Student: The target is an Htaa domain-containing protein from Actinomycetes: MTFLLWPVKSSLLRYVSALPDGALSVEDGAEADPEAGVFAFPGDPEDPSGRRFRGDLRLRAHGGMLFVRVARPALETVDGGGLALTVLAPGEGETEERLVLAHLAERARTDGAVLYDARLSEPGAALFGGYYRPGEELDPLEVRQD

The starting design is a 92-residue minibinder: GQEEAEKQFKEILKKLKKLPKKEALKLLNDNRDILKQLDPKEVVKKFPFTKEILELFFAVKASISDDPEKMAKEFKEAKEELEEIQKKNKNQ

Predicted structure:
Amino acid sequence: MTFLLWPVKSSLLRYVSALPDGALSVEDGAEADPEAGVFAFPGDPEDPSGRRFRGDLRLRAHGGMLFVRVARPALETVDGGGLALTVLAPGEGETEERLVLAHLAERARTDGAVLYDARLSEPGAALFGGYYRPGEELDPLEVRQD
Amino acid sequence: GQEEAEKQFKEILKKLKKLPKKEALKLLNDNRDILKQLDPKEVVKKFPFTKEILELFFAVKASISDDPEKMAKEFKEAKEELEEIQKKNKNQ
Repeated sequence: MTFLLWPVKSSLLRYVSALPDGALSVEDGAEADPEAGVFAFPGDPEDPSGRRFRGDLRLRAHGGMLFVRVARPALETVDGGGLALTVLAPGEGETEERLVLAHLAERARTDGAVLYDARLSEPGAALFGGYYRPGEELDPLEVRQD
Repeated sequence: GQEEAEKQFKEILKKLKKLPKKEALKLLNDNRDILKQLDPKEVVKKFPFTKEILELFFAVKASISDDPEKMAKEFKEAKEELEEIQKKNKNQ
């Protein structure tokens, strides 16, 4: 089983957790691991590549003015050969579409785990509610085989 | 300094009140250097915030802060101040 282990953005989680109306939901097989400070997104069992994951993480504050969602993240090669983290987002009508959330750069590799630096893409900054600029750093993420 | 940042923020706030959320956030993010110089406790007392603008202001301040718990505490205090100002205005 492959896992995506990711804090997303620890400073944002700390801010939301300190607000009276801050709320977090973790669904679709994802789990929070507070001791490790990460969310664990399990590999999609229908996907043999180990690059697609289950999970639906939602973060809310300020009566919904602050809203961030990470749903069914996947690692994909984009134009130019770079690696990106993609997520589901609302499409036209009642459909969903995949959008690039962040561009990834390999930081470290071991026999069973790869650690990536993550930087918000332009559509990713919009998916993050507009509070961060394109190119800003998110927390690093790890893809691990167990 | 802070006096110049407050003068600039007064003009920014006039624009914020006329903008939808996405454009308001872009304007705030385009002016992060001004936001860093502002004391949130003072600007809430000096300028006519709405609740929505206060929330956007603090969300952007928190995104550029190295102390997000402090920003959440300051937001709570500023919200209480805004509610007291609005309560006083209702009684007039």

Where do they meet?

Tutor: The target offers a helix bearing Ser11, Arg14, Tyr15 and Ala18, and loops bearing Leu19, Pro20, His62, Met65, Gly129 through Arg133, and Glu136. The binder faces them with helices 2, 4 and 5. All structures and outcomes here are computational predictions, not laboratory measurements. Each step is compared with the parent, the best design so far.

Student: What happens with arginine 32 to tyrosine and serine 63 to leucine?

Tutor: The pair is predicted to bind worse. Arg32 in helix 2 and Ser63 in helix 4 both hydrogen-bond to the backbone of target Tyr131, and Arg32 forms a salt bridge with target Glu136. The replacements still pack against the target but lose these polar links, which probably outweighs any new packing.

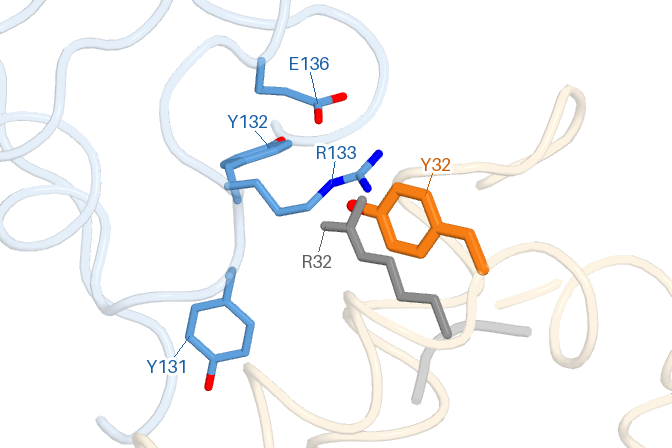
Arginine 32 to tyrosine near target Tyr131, Arg133 and Glu136, with the old side chain gray, the new one orange and target residues blue. Only one of the repeated predictions is pictured each time, with dashes for its possible hydrogen bonds; a bond that most other predictions lack is treated as absent in the text.

Student: And leucine 25 to alanine with proline 68 to alanine?

Tutor: This ranks lower. In helix 2, Ala25 keeps target Tyr131 but no longer reaches Gly130; in helix 5, Ala68 loses target Ser11. Binder Glu69 also loses its salt bridge to target Arg14, and binder Lys21 its hydrogen bond. Trimming both side chains may loosen the fit.

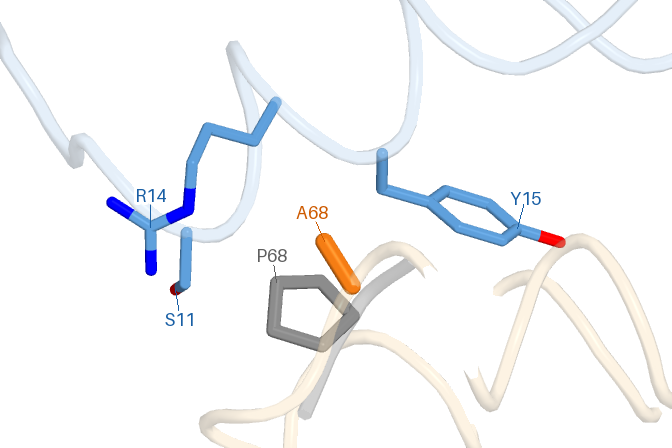
Proline 68 to alanine beside target Ser11, Arg14 and Tyr15.

Student: What about lysine 21 to glutamine?

Tutor: Predicted binding is about the same, so the parent stays. Like lysine, glutamine at this helix 2 position rests against target Met65 and hydrogen-bonds to its backbone. The positive charge appears dispensable.

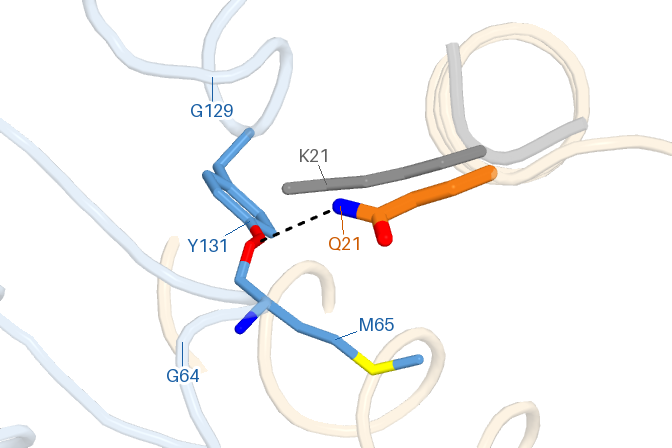
Lysine 21 to glutamine near target Gly64, Met65 and Tyr131.

Student: Alanine 59 to tyrosine, together with phenylalanine 75 to histidine?

Tutor: That is predicted to destabilize the complex greatly, leaving no reliable arrangement to inspect. In the parent, Ala59 in helix 4 lies against target Tyr131, and Phe75 in helix 5 against target Leu19 and His62. Tyrosine may be too bulky, histidine too polar, or both.

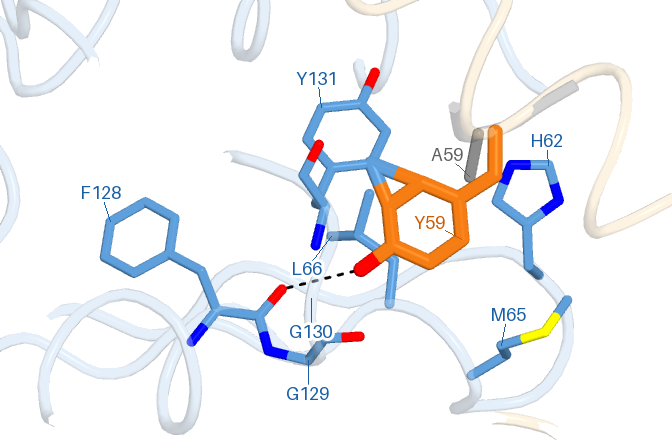
Alanine 59 to tyrosine among target His62, Met65, Leu66 and Tyr131.

Student: How does glutamate 55 to proline fare?

Tutor: It is predicted to bind better and becomes the parent. Glu55 in helix 4 packs against target His62, whereas proline meets both His62 and Met65. Other packing appears too, including binder Leu56 against target Tyr131 and binder Ala59 against target Tyr15. A compact, uncharged ring seems to suit this patch better than a carboxylate.

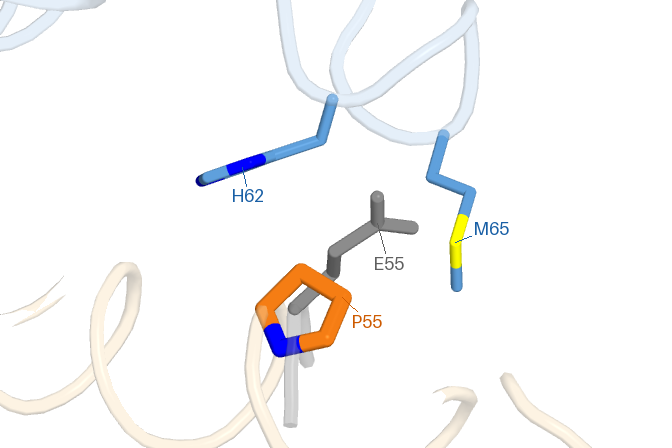
Glutamate 55 to proline beside target His62 and Met65.

Student: What does phenylalanine 75 to tyrosine do?

Tutor: The ranking hardly moves, and Phe75 stays. Either ring covers target Leu19 and His62, so the added hydroxyl seems tolerated without contributing anything.

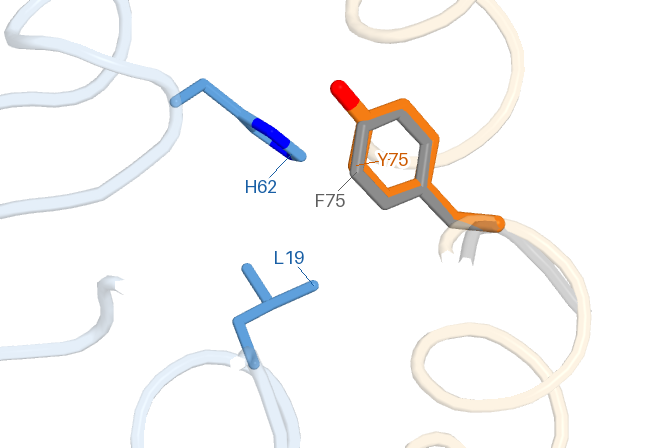
Phenylalanine 75 to tyrosine beside target Leu19 and His62.

Student: And lysine 76 to phenylalanine?

Tutor: It ranks lower. Both side chains reach from helix 5 to target Pro20, so the contacts do not explain the decline.

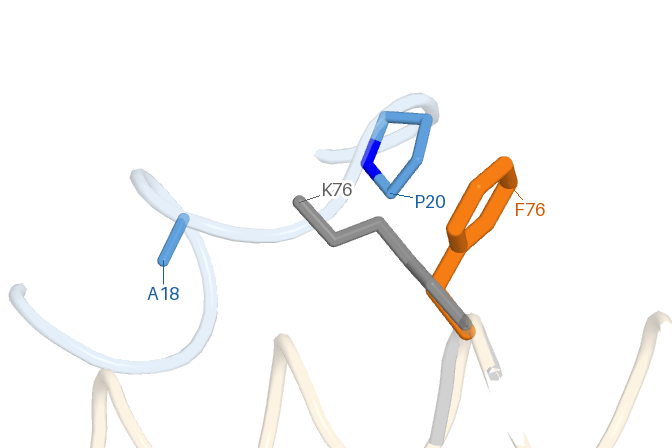
Lysine 76 to phenylalanine near target Ala18 and Pro20.

Student: What comes of alanine 59 to glycine with methionine 71 to isoleucine?

Tutor: Together they are predicted to stabilize the complex, and both pass into the new parent. Yet packing diminishes: Gly59 only grazes target Tyr15 and Tyr131, Ile71 in helix 5 just brushes Tyr15, and binder Leu56 leaves Tyr131. Shorter side chains might give the target's tyrosines room, but that is a guess, and neither substitution can be credited alone.

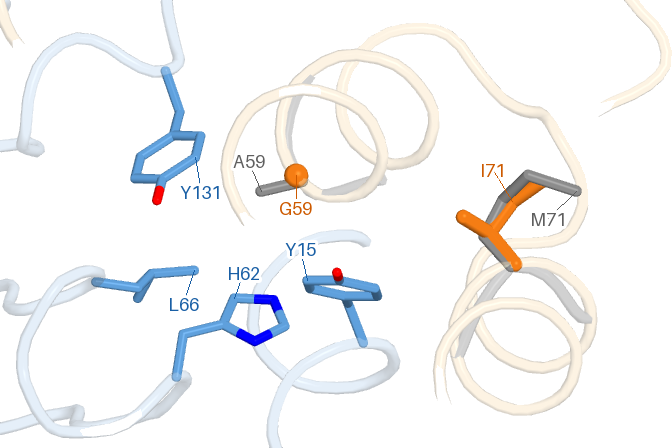
Alanine 59 to glycine and methionine 71 to isoleucine near target Tyr15 and Tyr131.

Student: Leucine 25 to tyrosine with phenylalanine 75 to leucine?

Tutor: Predicted binding is far worse. Tyr25 keeps its packing and adds a hydrogen bond to target Tyr131, but Leu75 scarcely reaches target Leu19 and His62. Binder Lys21 and Arg32 lose their hydrogen bonds to the target backbone, and binder Lys76 leaves target Pro20. The new bond evidently cannot make up for the wider losses.

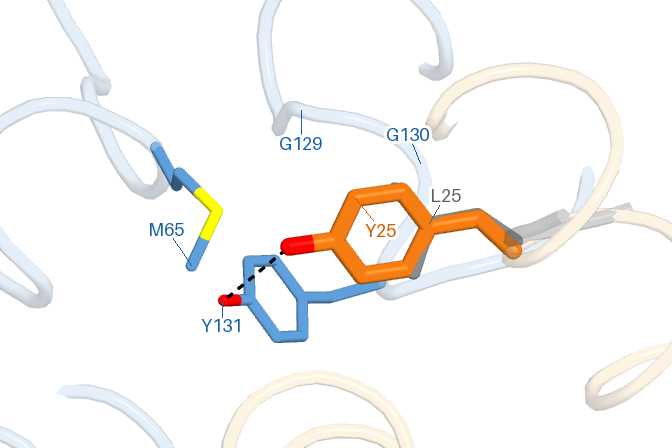
Leucine 25 to tyrosine near target Met65, Gly130 and Tyr131.

Student: How about serine 63 to phenylalanine and isoleucine 71 to lysine?

Tutor: They rank far lower, and the binder's placement becomes uncertain. Phenylalanine cannot make serine's side-chain hydrogen bond and may crowd target Tyr132, while lysine could bring an unpaired charge near target Tyr15. Either might be responsible.

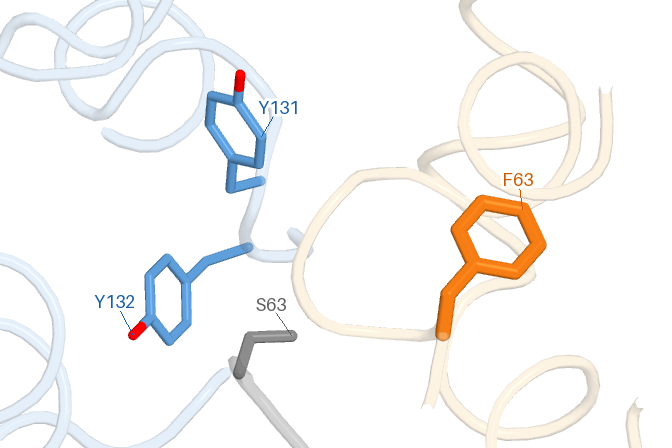
Serine 63 to phenylalanine, laid onto the parent's pose, beside target Tyr131 and Tyr132.

Student: And phenylalanine 58 to arginine with serine 63 to tyrosine?

Tutor: The complex is predicted to be greatly destabilized, with no trustworthy geometry. Phe58 in helix 4 only skims target Tyr15, so arginine might instead disturb the binder's own packing. This variant also has a large ring at binder position 63, which hints at crowding without isolating it.

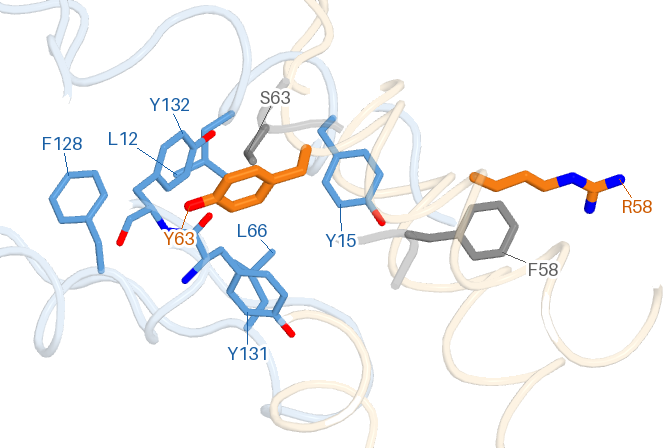
Serine 63 to tyrosine and phenylalanine 58 to arginine, laid onto the parent's pose, near target Tyr15, Tyr131 and Tyr132.

Student: What about valine 60 to glutamate?

Tutor: This alone is predicted to bind far worse, and no dependable complex emerges. Val60 in helix 4 makes only glancing contact with target Tyr131, which does not explain so large a drop. Glutamate may bury a charge or unsettle the binder's helices.

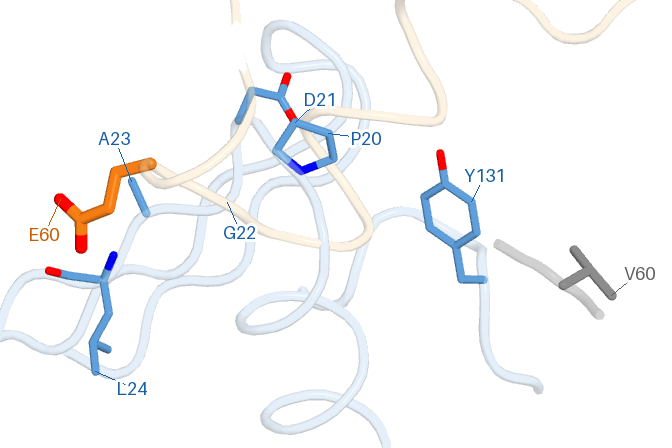
Valine 60 to glutamate, laid onto the parent's pose, with target Pro20 through Leu24 and Tyr131.

Student: Asparagine 29 to glutamate?

Tutor: It ranks lower. Asn29 in helix 2 hydrogen-bonds to the backbone of target Gly130. Glutamate gains a salt bridge and a hydrogen bond through its own backbone, both with target Arg133, but gives up the Gly130 bond, and binder Arg32 loses its bond to target Tyr131. Holding this loop's backbone seems more valuable than pairing with its charge.

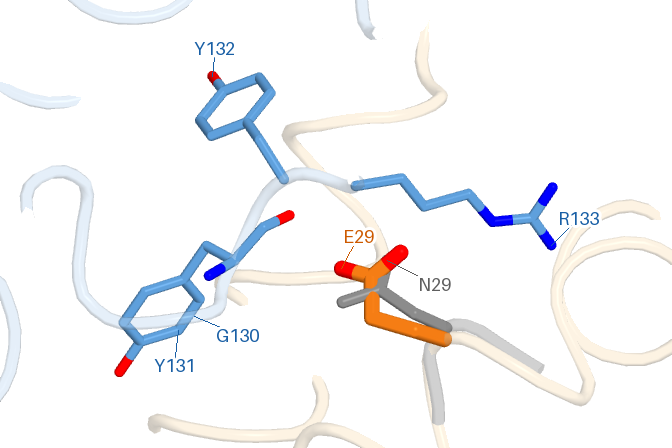
Asparagine 29 to glutamate near target Gly130, Tyr131 and Arg133.

Student: What happens with arginine 32 to lysine and leucine 56 to proline?

Tutor: Predicted binding becomes much worse, with the docking unresolved. Lysine keeps the charge but may not span target Tyr131 and Glu136 as arginine does. Leu56 packs against target Met65, and proline there, directly after binder Pro55, could distort helix 4.

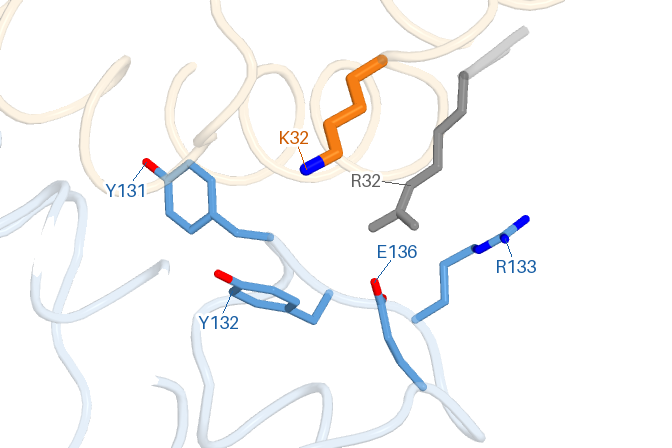
Arginine 32 to lysine, laid onto the parent's pose, near target Tyr131, Arg133 and Glu136.

Student: And leucine 56 to glutamine with glycine 59 to alanine?

Tutor: These are predicted to destabilize the complex. Gln56 still meets target Met65, and Ala59 presses against target Tyr131 again. However, binder Lys21 loses Met65 entirely, and binder Leu25 loses target Gly130. The more polar glutamine or the restored methyl group may shift helix 2 against the target.

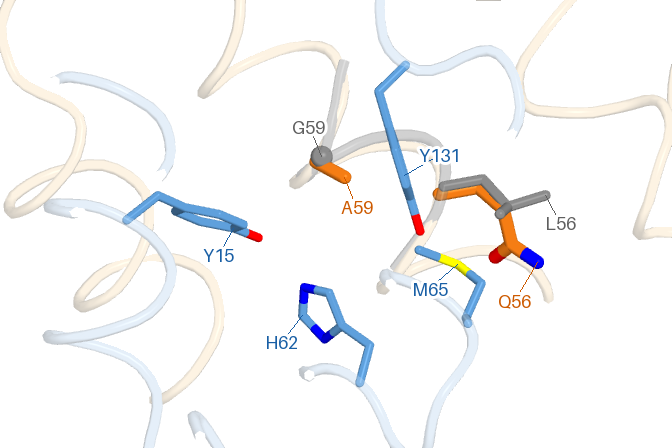
Glycine 59 to alanine and leucine 56 to glutamine near target Tyr15, Met65 and Tyr131.

Student: What does serine 63 to isoleucine do?

Tutor: It ranks about level, so serine stays. Isoleucine trades the hydrogen bond for packing against target Tyr131 and keeps Tyr132. Binder Arg32 loses its bond to Tyr131 too, but binder Asn29 and the Pro55 backbone form new ones to that residue, perhaps compensating. Serine's bond is therefore replaceable, and some added bulk fits.

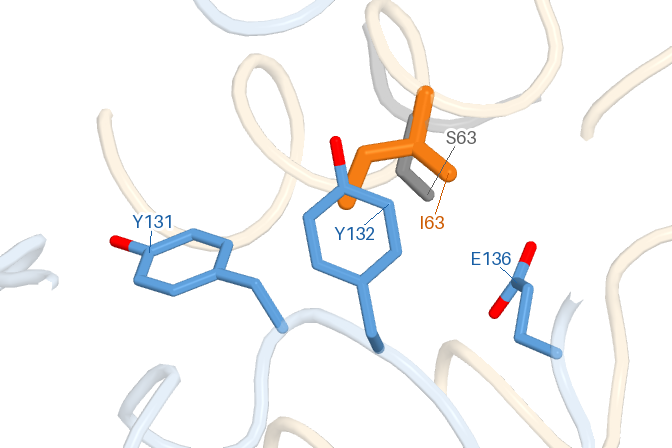
Serine 63 to isoleucine near target Tyr131, Tyr132 and Glu136.

Student: Which design comes out best?

Tutor: The one carrying glutamate 55 to proline, alanine 59 to glycine and methionine 71 to isoleucine. It is predicted to bind far better than the start, with a confidently modelled interface.

Its sequence is: GQEEAEKQFKEILKKLKKLPKKEALKLLNDNRDILKQLDPKEVVKKFPFTKEILPLFFGVKASISDDPEKIAKEFKEAKEELEEIQKKNKNQ

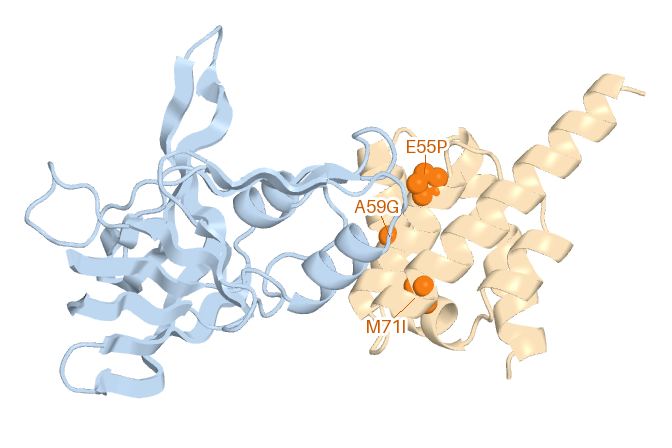
The whole final complex, with the target pale blue, the binder pale orange and side chains that differ from the start as orange spheres.

Student: So what does this target want from a binder?

Tutor: The predictions favor hydrogen bonds to the target's loop backbones, supplied by binder Asn29, Arg32 and Ser63 at Gly130 and Tyr131, and by lysine or glutamine 21 at Met65. Salt bridges join binder Arg32 to target Glu136 and binder Glu69 to target Arg14.

Around these, they favor nonpolar packing: binder Pro55 and Leu56 against target Met65, binder Leu25 against target Tyr131, binder Ala62, Pro68 and Ala72 along the target helix, and phenylalanine or tyrosine 75 over target Leu19 and His62. Binder Gly59 and Ile71 are favored as a pair.

They disfavor glutamate at binder positions 29 and 60, and phenylalanine at 76. Large rings at 59 or 63 and proline at 56 also look risky, though that evidence comes only from paired substitutions.